# Swapping side chains in a minibinder for a Porphyromonas L,D-TPase

The target is an L,D-TPase catalytic domain-containing protein from Porphyromonas.

Target sequence: MNRRSLTLPSLSLLLLLLLSCGRGGVSAETVADSVPATDSTIAAPEPEEQQPLTAADISLREELLYEEYHLDSVYDYRDTFRVVQYDQVRERLAYIESLYEEANRWAVVANRQNKNGESPTIKDFHRNEYKHVTDKYGVERYQSAALYELSDTLQPVRYTQDGSLVHVIDSVGSFYHIFLARHDEGEYMVKRKYLELLPDSVFFDHVIFVDRNNQNILTVERESRGQWLVRSVNPATTGRKRPPYARATPLGIYLLQEKKPKMYYTGDGSSTIAGFAPYASRFCCGAYIHGVPVNDPHGKIREWSPSLGTTPRSHMCVRNASSHAKFVYDWAPLRNSLIVVIE

Starting binder: DDDDFEPYLMDEEELKKMQAFYDIVKGMSDEEFEELLEAFAEFNRERGEDQGLEEVLEMMRKARKKGKYNRIYIYMKIVNPAFLNKFMAIVMG

Modelled complex:
């Protein structure tokens, strides 16, 4: 096993690669065609003037489906207290309900690992502590879609990550006109190739809240307009901001995109599988909600870790008790559930 | 502490890619590794994206010195996944 192939032909191939890729990134854009005509939902079939719900209009009742662990609305943590931020939950649920009433089509940003092409660099980009190009709000270009002002589709102004939920307002050439469904909402233009349209039948009645400050996870289920049921309330451990590679769990409203029964990791300084984490549900880029990592590739699923509900410790992902991760995995419909990350 | 490593979770496809990268980079001479880093740097410079690049290169050199080739994979994926994908396509065939 000799390294000689990399010294001569690999360098020549790398130089050729630099010449062909460094100029334009993508030589040809494959643009998703226009929205199929069969998606003819013009307006929500609602009665005319329902008043928008406010946070105060949201009812939250506990009717738990998962009871192995539970947190009270105020609970002890070491020498202090933590909270389940039900006021923020109500606020975000009212917002989500308002979006149901306005939207005639939902889409998700789909650009995990830049599969649909690397987003263009914005003029006033920054570089974060992880050396990624970002916009001025700290949203990374990697795995994102570039967003343009309605009046200027030549110069993008910001990014939004893979997994972000959007409303599609209109189709304009190679762009969608969207409303971005997240904390810092707005209307933008975005290239069609970065969006996956959701079926007209989608309705987000399963919502998972992750609280980065209080290190907890909450599942809620819509019974009817403004009426929600709390299905579980558990401790969780979110991503740690520790350059160069450990990342905080990103704030926002995301679609549950993918489920995997196991995710694997290697030891540091090794290529050998060191362990796994069970019951993984992906919502943003490479962020998953999953069970407790098991540092034995052949080990049994481990239920609990002393780190749960303490401080942020993971790489972007959300750890919780393995039985609760399984509950989320089984309970939350794929591509029909939302994850809302708050602080 | 430099020796604290939090698990980096991968699906099976990414795991195979990282394992292949690990073996290739582990097998490189110092000269070959510096050629890899220079190709990486050139790719970033051509795109006008070389701000903070020397710090990234230094992180990779430190990781190599410690035999932590898995960290080099992660750093390249974080900073320039396009380069990493093209490199892996060439070397995996």
């Amino acid at each position: 096993m000799n390294r000689r192939s990399l010294t001569l032909p690999s360098l020549s191939l790398l130089l050729l690669l630099l010449l062909s890729c460094g100029r334009g990134g993508v030589s040809a854009e494959t643009v998703a065609d226009s929205v199929p005509a069969t998606d003819s939902t013009i307006a929500a079939p609602e009665p005319e003037e329902q008043q928008p719900l406010t946070a105060a209009d949201i009812s939250l009742r506990e009717e738990l489906l998962y009871e192995e662990y539970h947190l009270d609305s105020v609970y002890d943590y070491r020498d202090t207290f933590r909270v389940v931020q039900y006021d923020q939950v109500r606020e975000r649920l009212a917002y989500i309900e308002s979006l149901y009433e306005e939207a005639n089509r939902w889409a998700v940003v789909a650009n995990r690992q830049n599969k649909n092409g690397e987003s263009p660099t914005i003029k006033d980009f920054h570089r974060n502590e992880y050396k990624h190009v970002t916009d001025k709000y700290g949203v990374e270009r990697y795995q994102s879609a570039a967003l343009y002002e309605l009046s200027d589709t030549l110069q993008p102004v910001r990014y939004t990550q893979d997994g972000s939920l959007v409303h599609v307002i209109d189709s304009v050439g190679s762009f969608y006109h969207i409303f971005l469904a997240r904390h810092d909402e707005g209307e933008y233009m975005v290239k069609r190739k970065y969006l996956e349209l959701l079926p007209d039948s989608v309705f987000f009645d399963h919502v998972i809240f992750v609280d980065r400050n209080n290190q907890n996870i909450l599942t809620v289920e819509r019974e009817s307009r403004g009426q929600w049921l709390v299905r579980s309330v558990n401790p969780a451990t979110t991503g740690r901001k520790r350059p160069p590679y450990a990342r905080a769990t990103p704030l926002g409203i995301y679609l549950l995109q993918e489920k995997k029964p196991k995710m694997y990791y290697t030891g540091d300084g090794s290529s050998t599988i060191a362990g796994f984490a069970p019951y993984a549900s992906r919502f943003c880029c490479g962020a998953y909600i999953h069970g407790v990592p098991v540092n034995d590739p052949h080990g049994k699923i481990r239920e609990w870790s002393p780190s749960l509900g303490t401080t942020p410790r993971s790489h972007m992902c959300v750890r919780n008790a393995s039985s609760h991760a399984k509950f989320v995995y089984d309970w939350a419909p794929l591509r029909n559930s939302l994850i809302v990350v708050i602080e | 502490d430099d020796d604290d490593f939090e698990p980096y979770l991968m699906d099976e496809e990414e795991l195979k890619k990282m394992q292949a990268f690990y073996d290739i980079v582990k097998g490189m001479s110092d000269e070959e590794f510096e050629e890899l880093l220079e190709a990486f740097a050139e790719f970033n410079r051509e795109r006008g994206e070389d701000q903070g690049l020397e710090e990234v290169l230094e992180m990779m050199r430190k990781a190599r010195k410690k035999g932590k080739y898995n960290r080099i994979y992660i750093y390249m994926k974080i900073v320039n996944p396009a380069f990493l994908n093209k490199f892996m396509a060439i070397v995996m065939g």

All structures and binding outcomes here are computed predictions, not measurements.

## The opening loop and first helix

In the binder, Glu14 grazes the target's Arg112 and Gln113, Leu15 packs on its Tyr264 and Ile273, and Gly27 has no steady contact. Is Glu14Gln + Leu15Ile + Gly27Ala predicted to bind better or worse than the parent sequence?

Result: Worse; predicted binding drops. Gln14 hydrogen-bonds to Arg112 and Ile15 keeps both packing partners, so these contacts do not explain the loss.

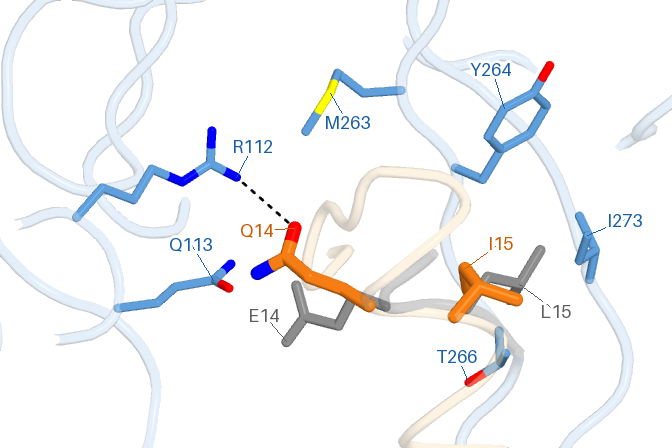
Leu15Ile and Glu14Gln near the target's Arg112, Gln113, Tyr264 and Ile273, with old side chains gray, new ones orange and target residues blue. These views use one predicted model apiece and draw its polar contacts as dashes; a bond that most other predictions lack is treated as absent in the text.

Binder Leu9 nestles among the target's Met263, Tyr265, Ala277 and His290, Met18 rests on its Thr266, and Asp4 brushes its Arg242. Is Asp4Tyr + Leu9Met + Met18Asn a predicted improvement or regression?

Result: A large predicted regression. The binder shifts, Met9 keeps only Met263 of its old partners, and Asn18 barely reaches Thr266. Disturbing two hydrophobic contacts is a plausible cause.

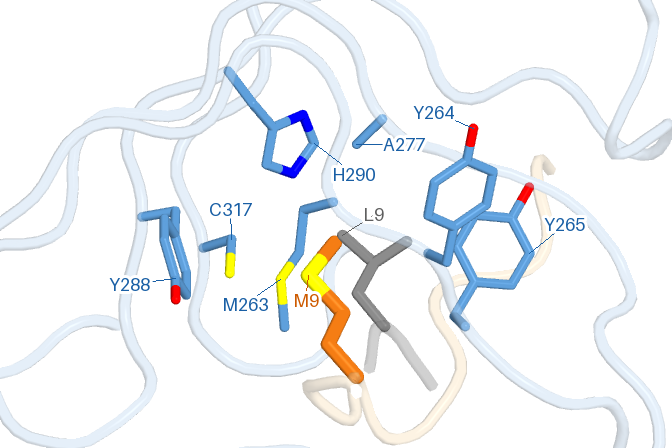
Leu9Met among the target's Met263, Tyr265, Ala277 and His290.

Binder Met18 lies against the target's Thr266, while Ser29 and Phe83 have no steady partners. Is Met18Ile + Ser29Ala + Phe83Tyr predicted to strengthen or weaken binding?

Result: Predicted to weaken it greatly. The binder moves, and none of the new residues holds a contact. Isoleucine is hydrophobic but may lack methionine's reach.

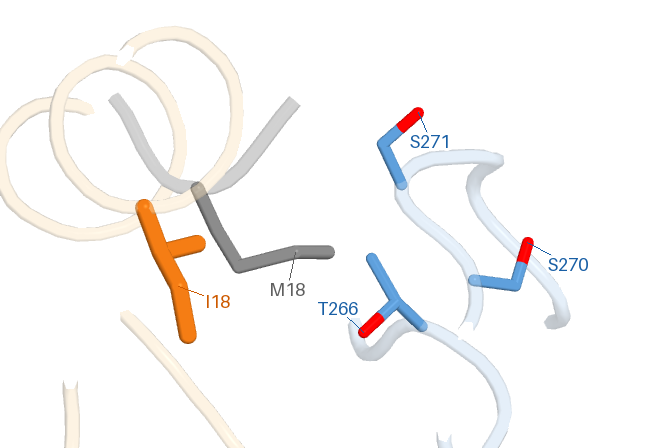
Met18Ile near the target's Thr266, Ser270 and Ser271.

## Charged contacts and helix surfaces

Binder Glu49 and Arg71 form salt bridges with the target's Arg141 and Asp268 respectively, and Leu15 packs on its Tyr264 and Ile273. After Leu15Thr + Glu49Arg + Arg71Glu, is predicted binding up, down or flat?

Result: Far down, with no reliable placement of the binder. Both charge reversals would turn attraction into repulsion, and threonine offers less nonpolar surface than leucine.

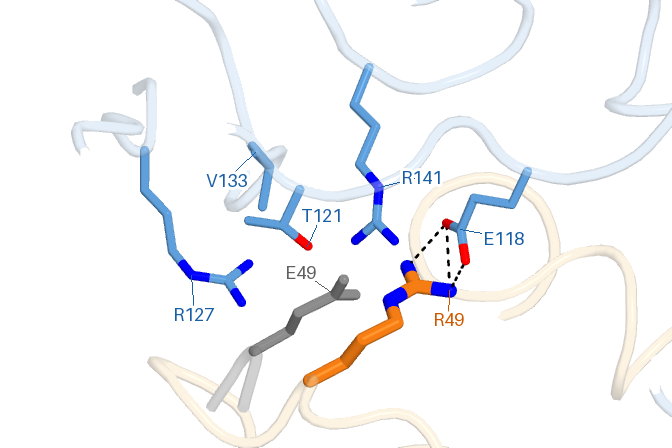
Glu49Arg near the target's Thr121, Arg127 and Arg141.

Binder Met59 touches the target's Pro244, and Ile90 skims its Leu14. Is Met59Glu + Ile90Ala expected to be affinity-enhancing, affinity-reducing or neutral?

Result: Neutral in the model. Glu59 loses Pro244, while Ala90 settles against Leu14, suggesting that neither original side chain is essential. The parent sequence stays.

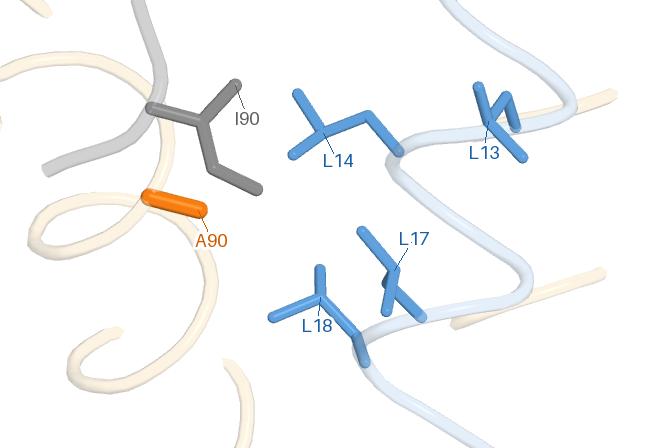
Ile90Ala beside the target's Leu14, Leu17 and Leu18.

Binder Asp11 sits against the target's Lys260 and near its like-charged Glu258; Phe83 has no steady partner. Should Asp11Trp + Phe83Ile bind better or worse in the model?

Result: Much worse; no dependable complex is predicted. Tryptophan removes a repulsion but may be too bulky for this polar spot, and the swap at 83 could also contribute.

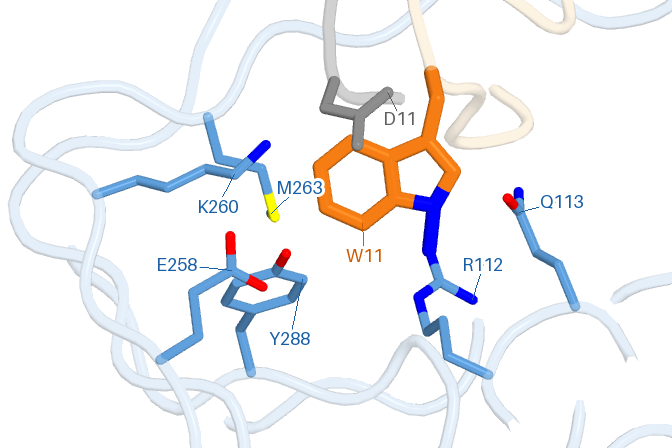
Asp11Trp near the target's Glu258, Lys260 and Met263.

Binder Glu32 grazes the target's Leu6 and Thr7, and Val79 makes no lasting contact. Is Glu32Gln + Val79Tyr a predicted improvement or regression?

Result: A predicted improvement, and this variant becomes the parent sequence. Tyr79 packs on the target's Arg127 and Lys131 and gains a backbone hydrogen bond with Arg127. Gln32 has no steady partner, so the ring lying along those long side chains is the likelier cause.

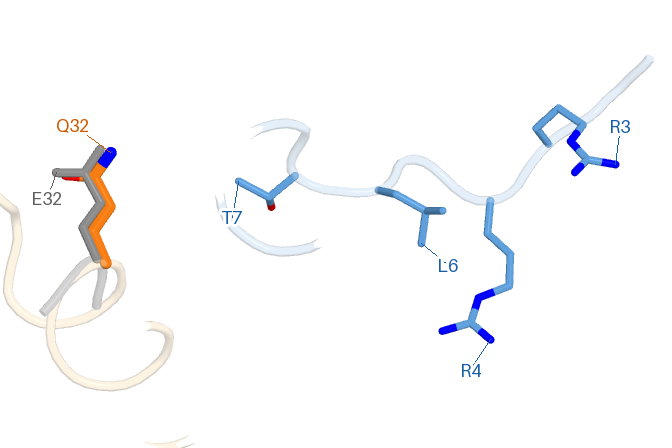
Glu32Gln near the target's Leu6 and Thr7.

Binder Tyr79 now lies on the target's Arg127 and Lys131, while Lys86 has no steady contact. Is Tyr79Ile + Lys86Arg predicted to strengthen or weaken binding?

Result: Predicted to weaken it. Ile79 keeps Lys131 but loses Arg127, and Arg86 finds no partner. As with valine, a shorter aliphatic side chain apparently cannot span both.

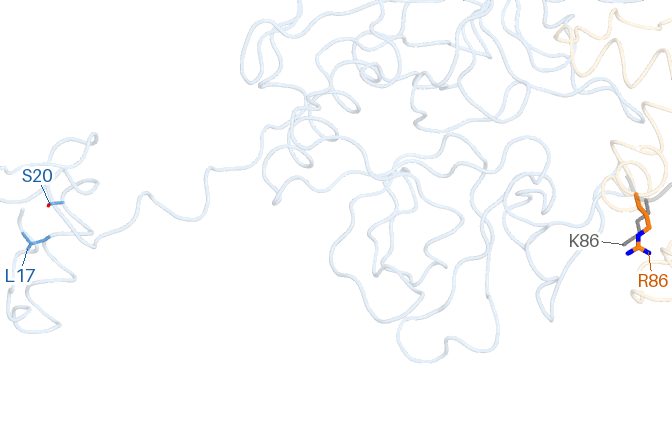
Lys86Arg near the target's Leu17 and Ser20.

## The loops and neighbouring helices

Binder Tyr8 packs on the target's His315, and Glu42 has no steady partner. After Tyr8Gly + Glu42Arg, is predicted binding up, down or flat?

Result: Down. Gly8 only brushes the target's Tyr264 and Tyr265, and Arg42 adds no contact. Glycine removes the ring and may loosen the loop.

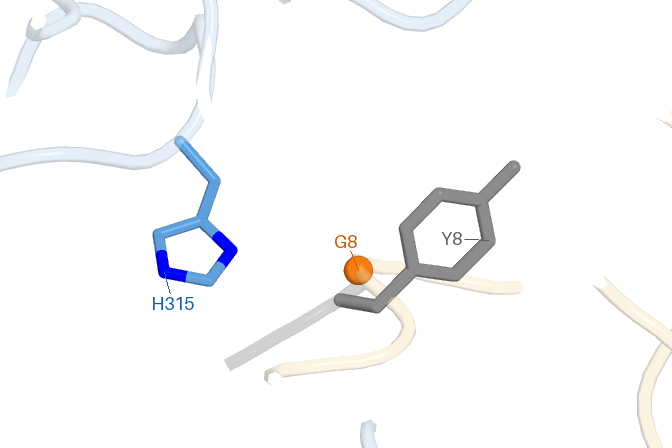
Tyr8Gly beside the target's His315.

Binder Glu6 contacts the target's Arg313, His315 and Arg319, Gln51 packs and hydrogen-bonds at its Arg127, and Pro81 rests on its Tyr142. Is Glu6Asp + Gln51Asp + Pro81Ser expected to enhance affinity, reduce it or be neutral?

Result: Affinity-reducing in the model. Asp6 keeps a salt bridge to Arg319, and Ser81 adds hydrogen bonds to the target's Asn114 and Glu118. Asp51 stops packing on Arg127, which may matter, but extra hydrogen bonds evidently guarantee nothing.

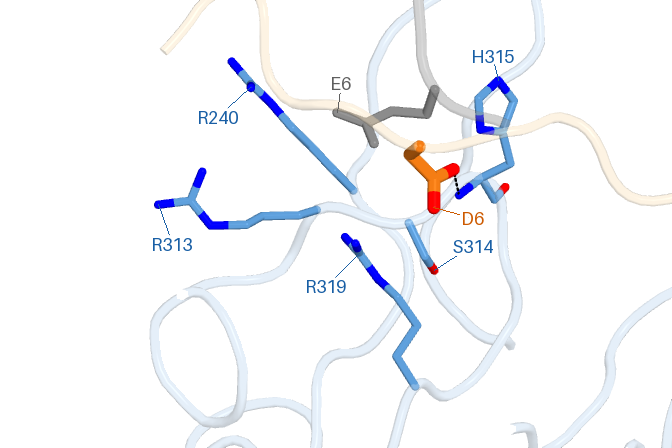
Glu6Asp near the target's Arg313, His315 and Arg319.

Binder Glu55 forms a salt bridge with the target's Lys131; Ala39 makes no lasting contact. Is Ala39Ser + Glu55Gln predicted to bind better or worse?

Result: Worse; predicted binding falls. Ser39 touches the target's Leu15 and Leu19, and Gln55 still hydrogen-bonds to Lys131. The lost charge pairing, or a hydroxyl among leucines, could be responsible.

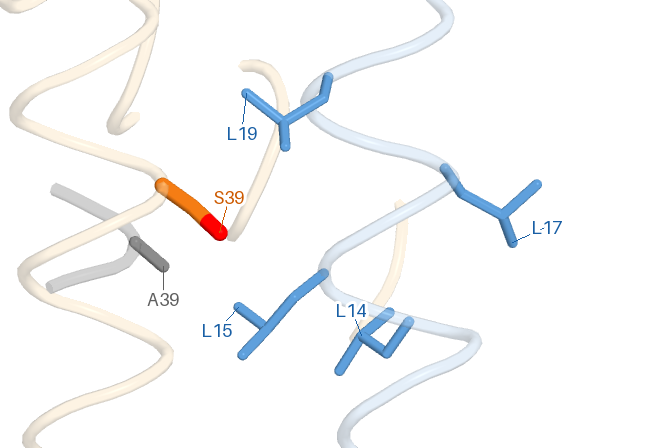
Ala39Ser beside the target's Leu15 and Leu19.

Binder Asp11 now grazes the target's Arg112, Gln113, Lys260 and Met263, Gln51 holds its Arg127, and Ile90 has no steady partner. Is Asp11Trp + Gln51Thr + Ile90Phe a predicted improvement or regression?

Result: A large predicted regression, with no trustworthy binding arrangement. Tryptophan at 11 has now accompanied this outcome alongside different swaps, which makes it the leading suspect.

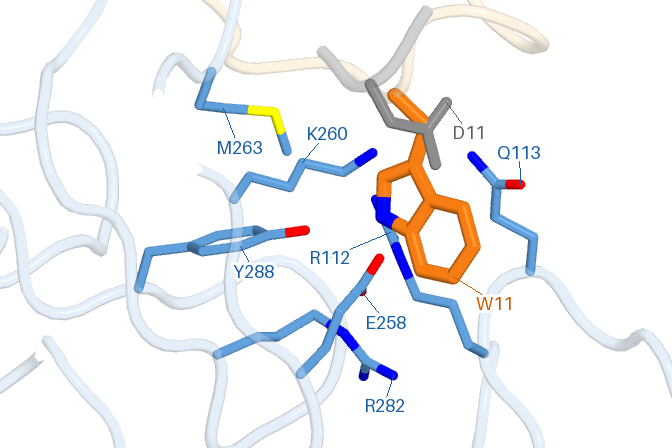
Asp11Trp near the target's Arg112, Gln113, Lys260 and Met263.

Beside the lightly engaged Asp11, binder Glu14 forms a salt bridge with the target's Arg112 and a hydrogen bond with its Gln113. Is Asp11Phe + Glu14Asp predicted to strengthen or weaken binding?

Result: Predicted to weaken it greatly. Phe11 packs on Arg112 and Gln113, but the shorter Asp14 loses the salt bridge. Binder Leu9 also leaves the target's Ala277 and His290, and Met10 loses its backbone pairing with the target's Tyr264. A ring at 11 may pry this loop away.

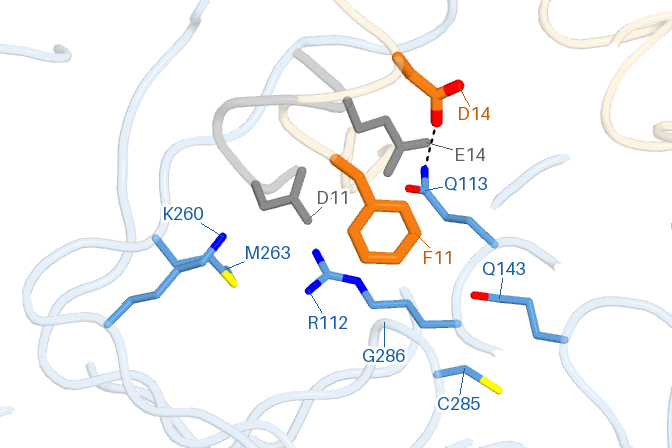
Asp11Phe + Glu14Asp near the target's Arg112, Gln113 and Lys260.

## Around the target's Asp268 and His132

Binder Leu15 packs on the target's Ile273, Arg71 pairs with its Asp268, and Ala82 brushes its Glu118. After Leu15Met + Arg71Lys + Ala82Gly, is predicted binding up, down or flat?

Result: Far down. Met15 still touches Ile273, but Lys71 loses the salt bridge despite keeping the charge. Arginine's reach and forked tip may be needed, and glycine may also destabilize its helix.

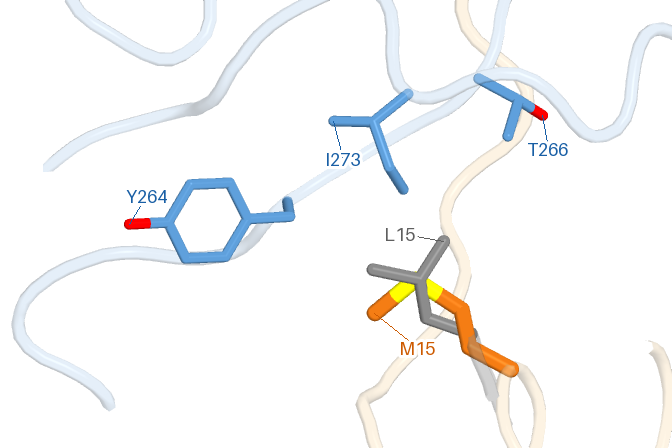
Leu15Met near the target's Tyr264, Thr266 and Ile273.

Binder Met18 rests on the target's Thr266, Asn70 hydrogen-bonds to its Asp268 and Gly269, and Ile78 packs on its Tyr130, His132 and Tyr245. Is Met18Tyr + Asn70Leu + Ile78Glu expected to enhance affinity, reduce it or be neutral?

Result: Affinity-enhancing in the model, so this becomes the parent sequence. Tyr18 keeps Thr266 and hydrogen-bonds to the backbone of the target's Ser270, a reach that asparagine and isoleucine lacked. Binder Leu70 and Tyr69 pair backbone to backbone with Asp268, and Glu78 forms a salt bridge with the target's Arg247. Any of these could contribute.

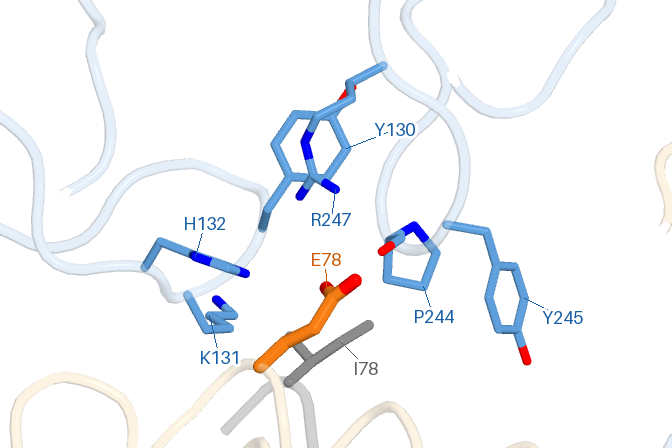
Ile78Glu near the target's His132, Tyr245 and Arg247.

Binder Glu78 contacts the target's His132 and Arg247, Ile24 touches its Leu6, and Ile90 packs on its Leu14 and Leu18. Is Ile24Val + Glu78Gln + Ile90Ala predicted to bind better or worse?

Result: Neither; predicted binding is about the same, and the parent sequence stays. Gln78 trades the salt bridge for hydrogen bonds with His132 and the target's Pro244, so charge seems optional here. Val24 and Ala90 give up some packing at no evident cost.

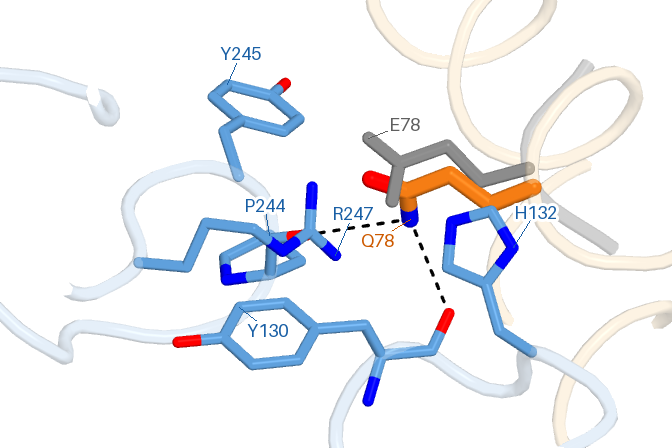
Glu78Gln near the target's His132, Pro244 and Arg247.

## The interface edges

Binder Pro7 packs on the target's Tyr265 and Pro293, and Gln32 touches its Leu11. Is Pro7Glu + Gln32Glu a predicted improvement or regression?

Result: Neither; it is predicted to perform on par, and the parent sequence stays. Glu7 keeps Tyr265 and gains a salt bridge to the target's Arg319, perhaps offsetting the loss of Pro293. Glu32 still touches Leu11, and its return hints that Tyr79 drove the earlier gain.

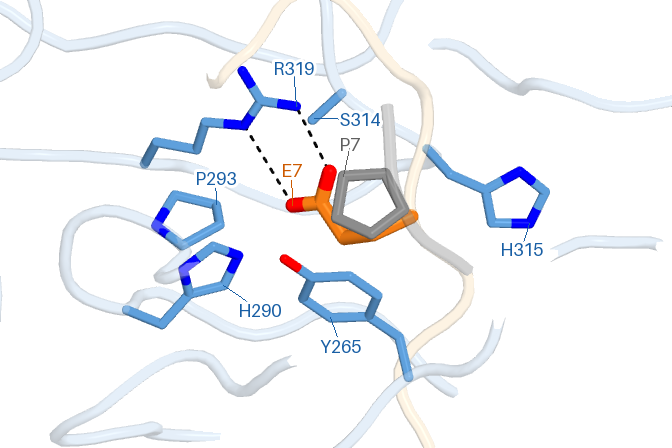
Pro7Glu near the target's Tyr265, Pro293 and Arg319.

## What this target wants

The best design carries Met18Tyr + Glu32Gln + Asn70Leu + Ile78Glu + Val79Tyr. Its interface is confidently modelled, and it is predicted to bind far better than the starting binder.

Final binder: DDDDFEPYLMDEEELKKYQAFYDIVKGMSDEQFEELLEAFAEFNRERGEDQGLEEVLEMMRKARKKGKYLRIYIYMKEYNPAFLNKFMAIVMG

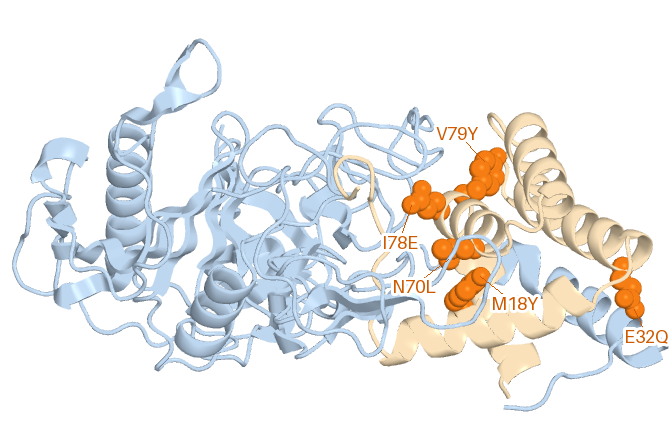
The final complex, with the target pale blue, the binder pale orange and side chains changed from the start as orange spheres.

Because swaps came in groups, each preference is an inference. The predictions favor a binder that grips the target's stretch from Met263 to Ile273 with leucines at 9 and 15, the backbone of residue 10, and a long side chain at 18, preferably tyrosine. They also favor Arg71 against the target's Asp268, with backbone pairing from 69 and 70.

At the target's basic patch of Arg127, Lys131 and Arg141, they favor tyrosine at binder position 79, glutamates at 49 and 55, and glutamine at 51. Position 78 takes glutamate or glutamine, and 7, 24, 32, 59 and 90 tolerate some change.

They argue against aromatic rings at 11, reversed charges at 49 and 71, glycine at 8 or 82, and shorter side chains that no longer reach their partners.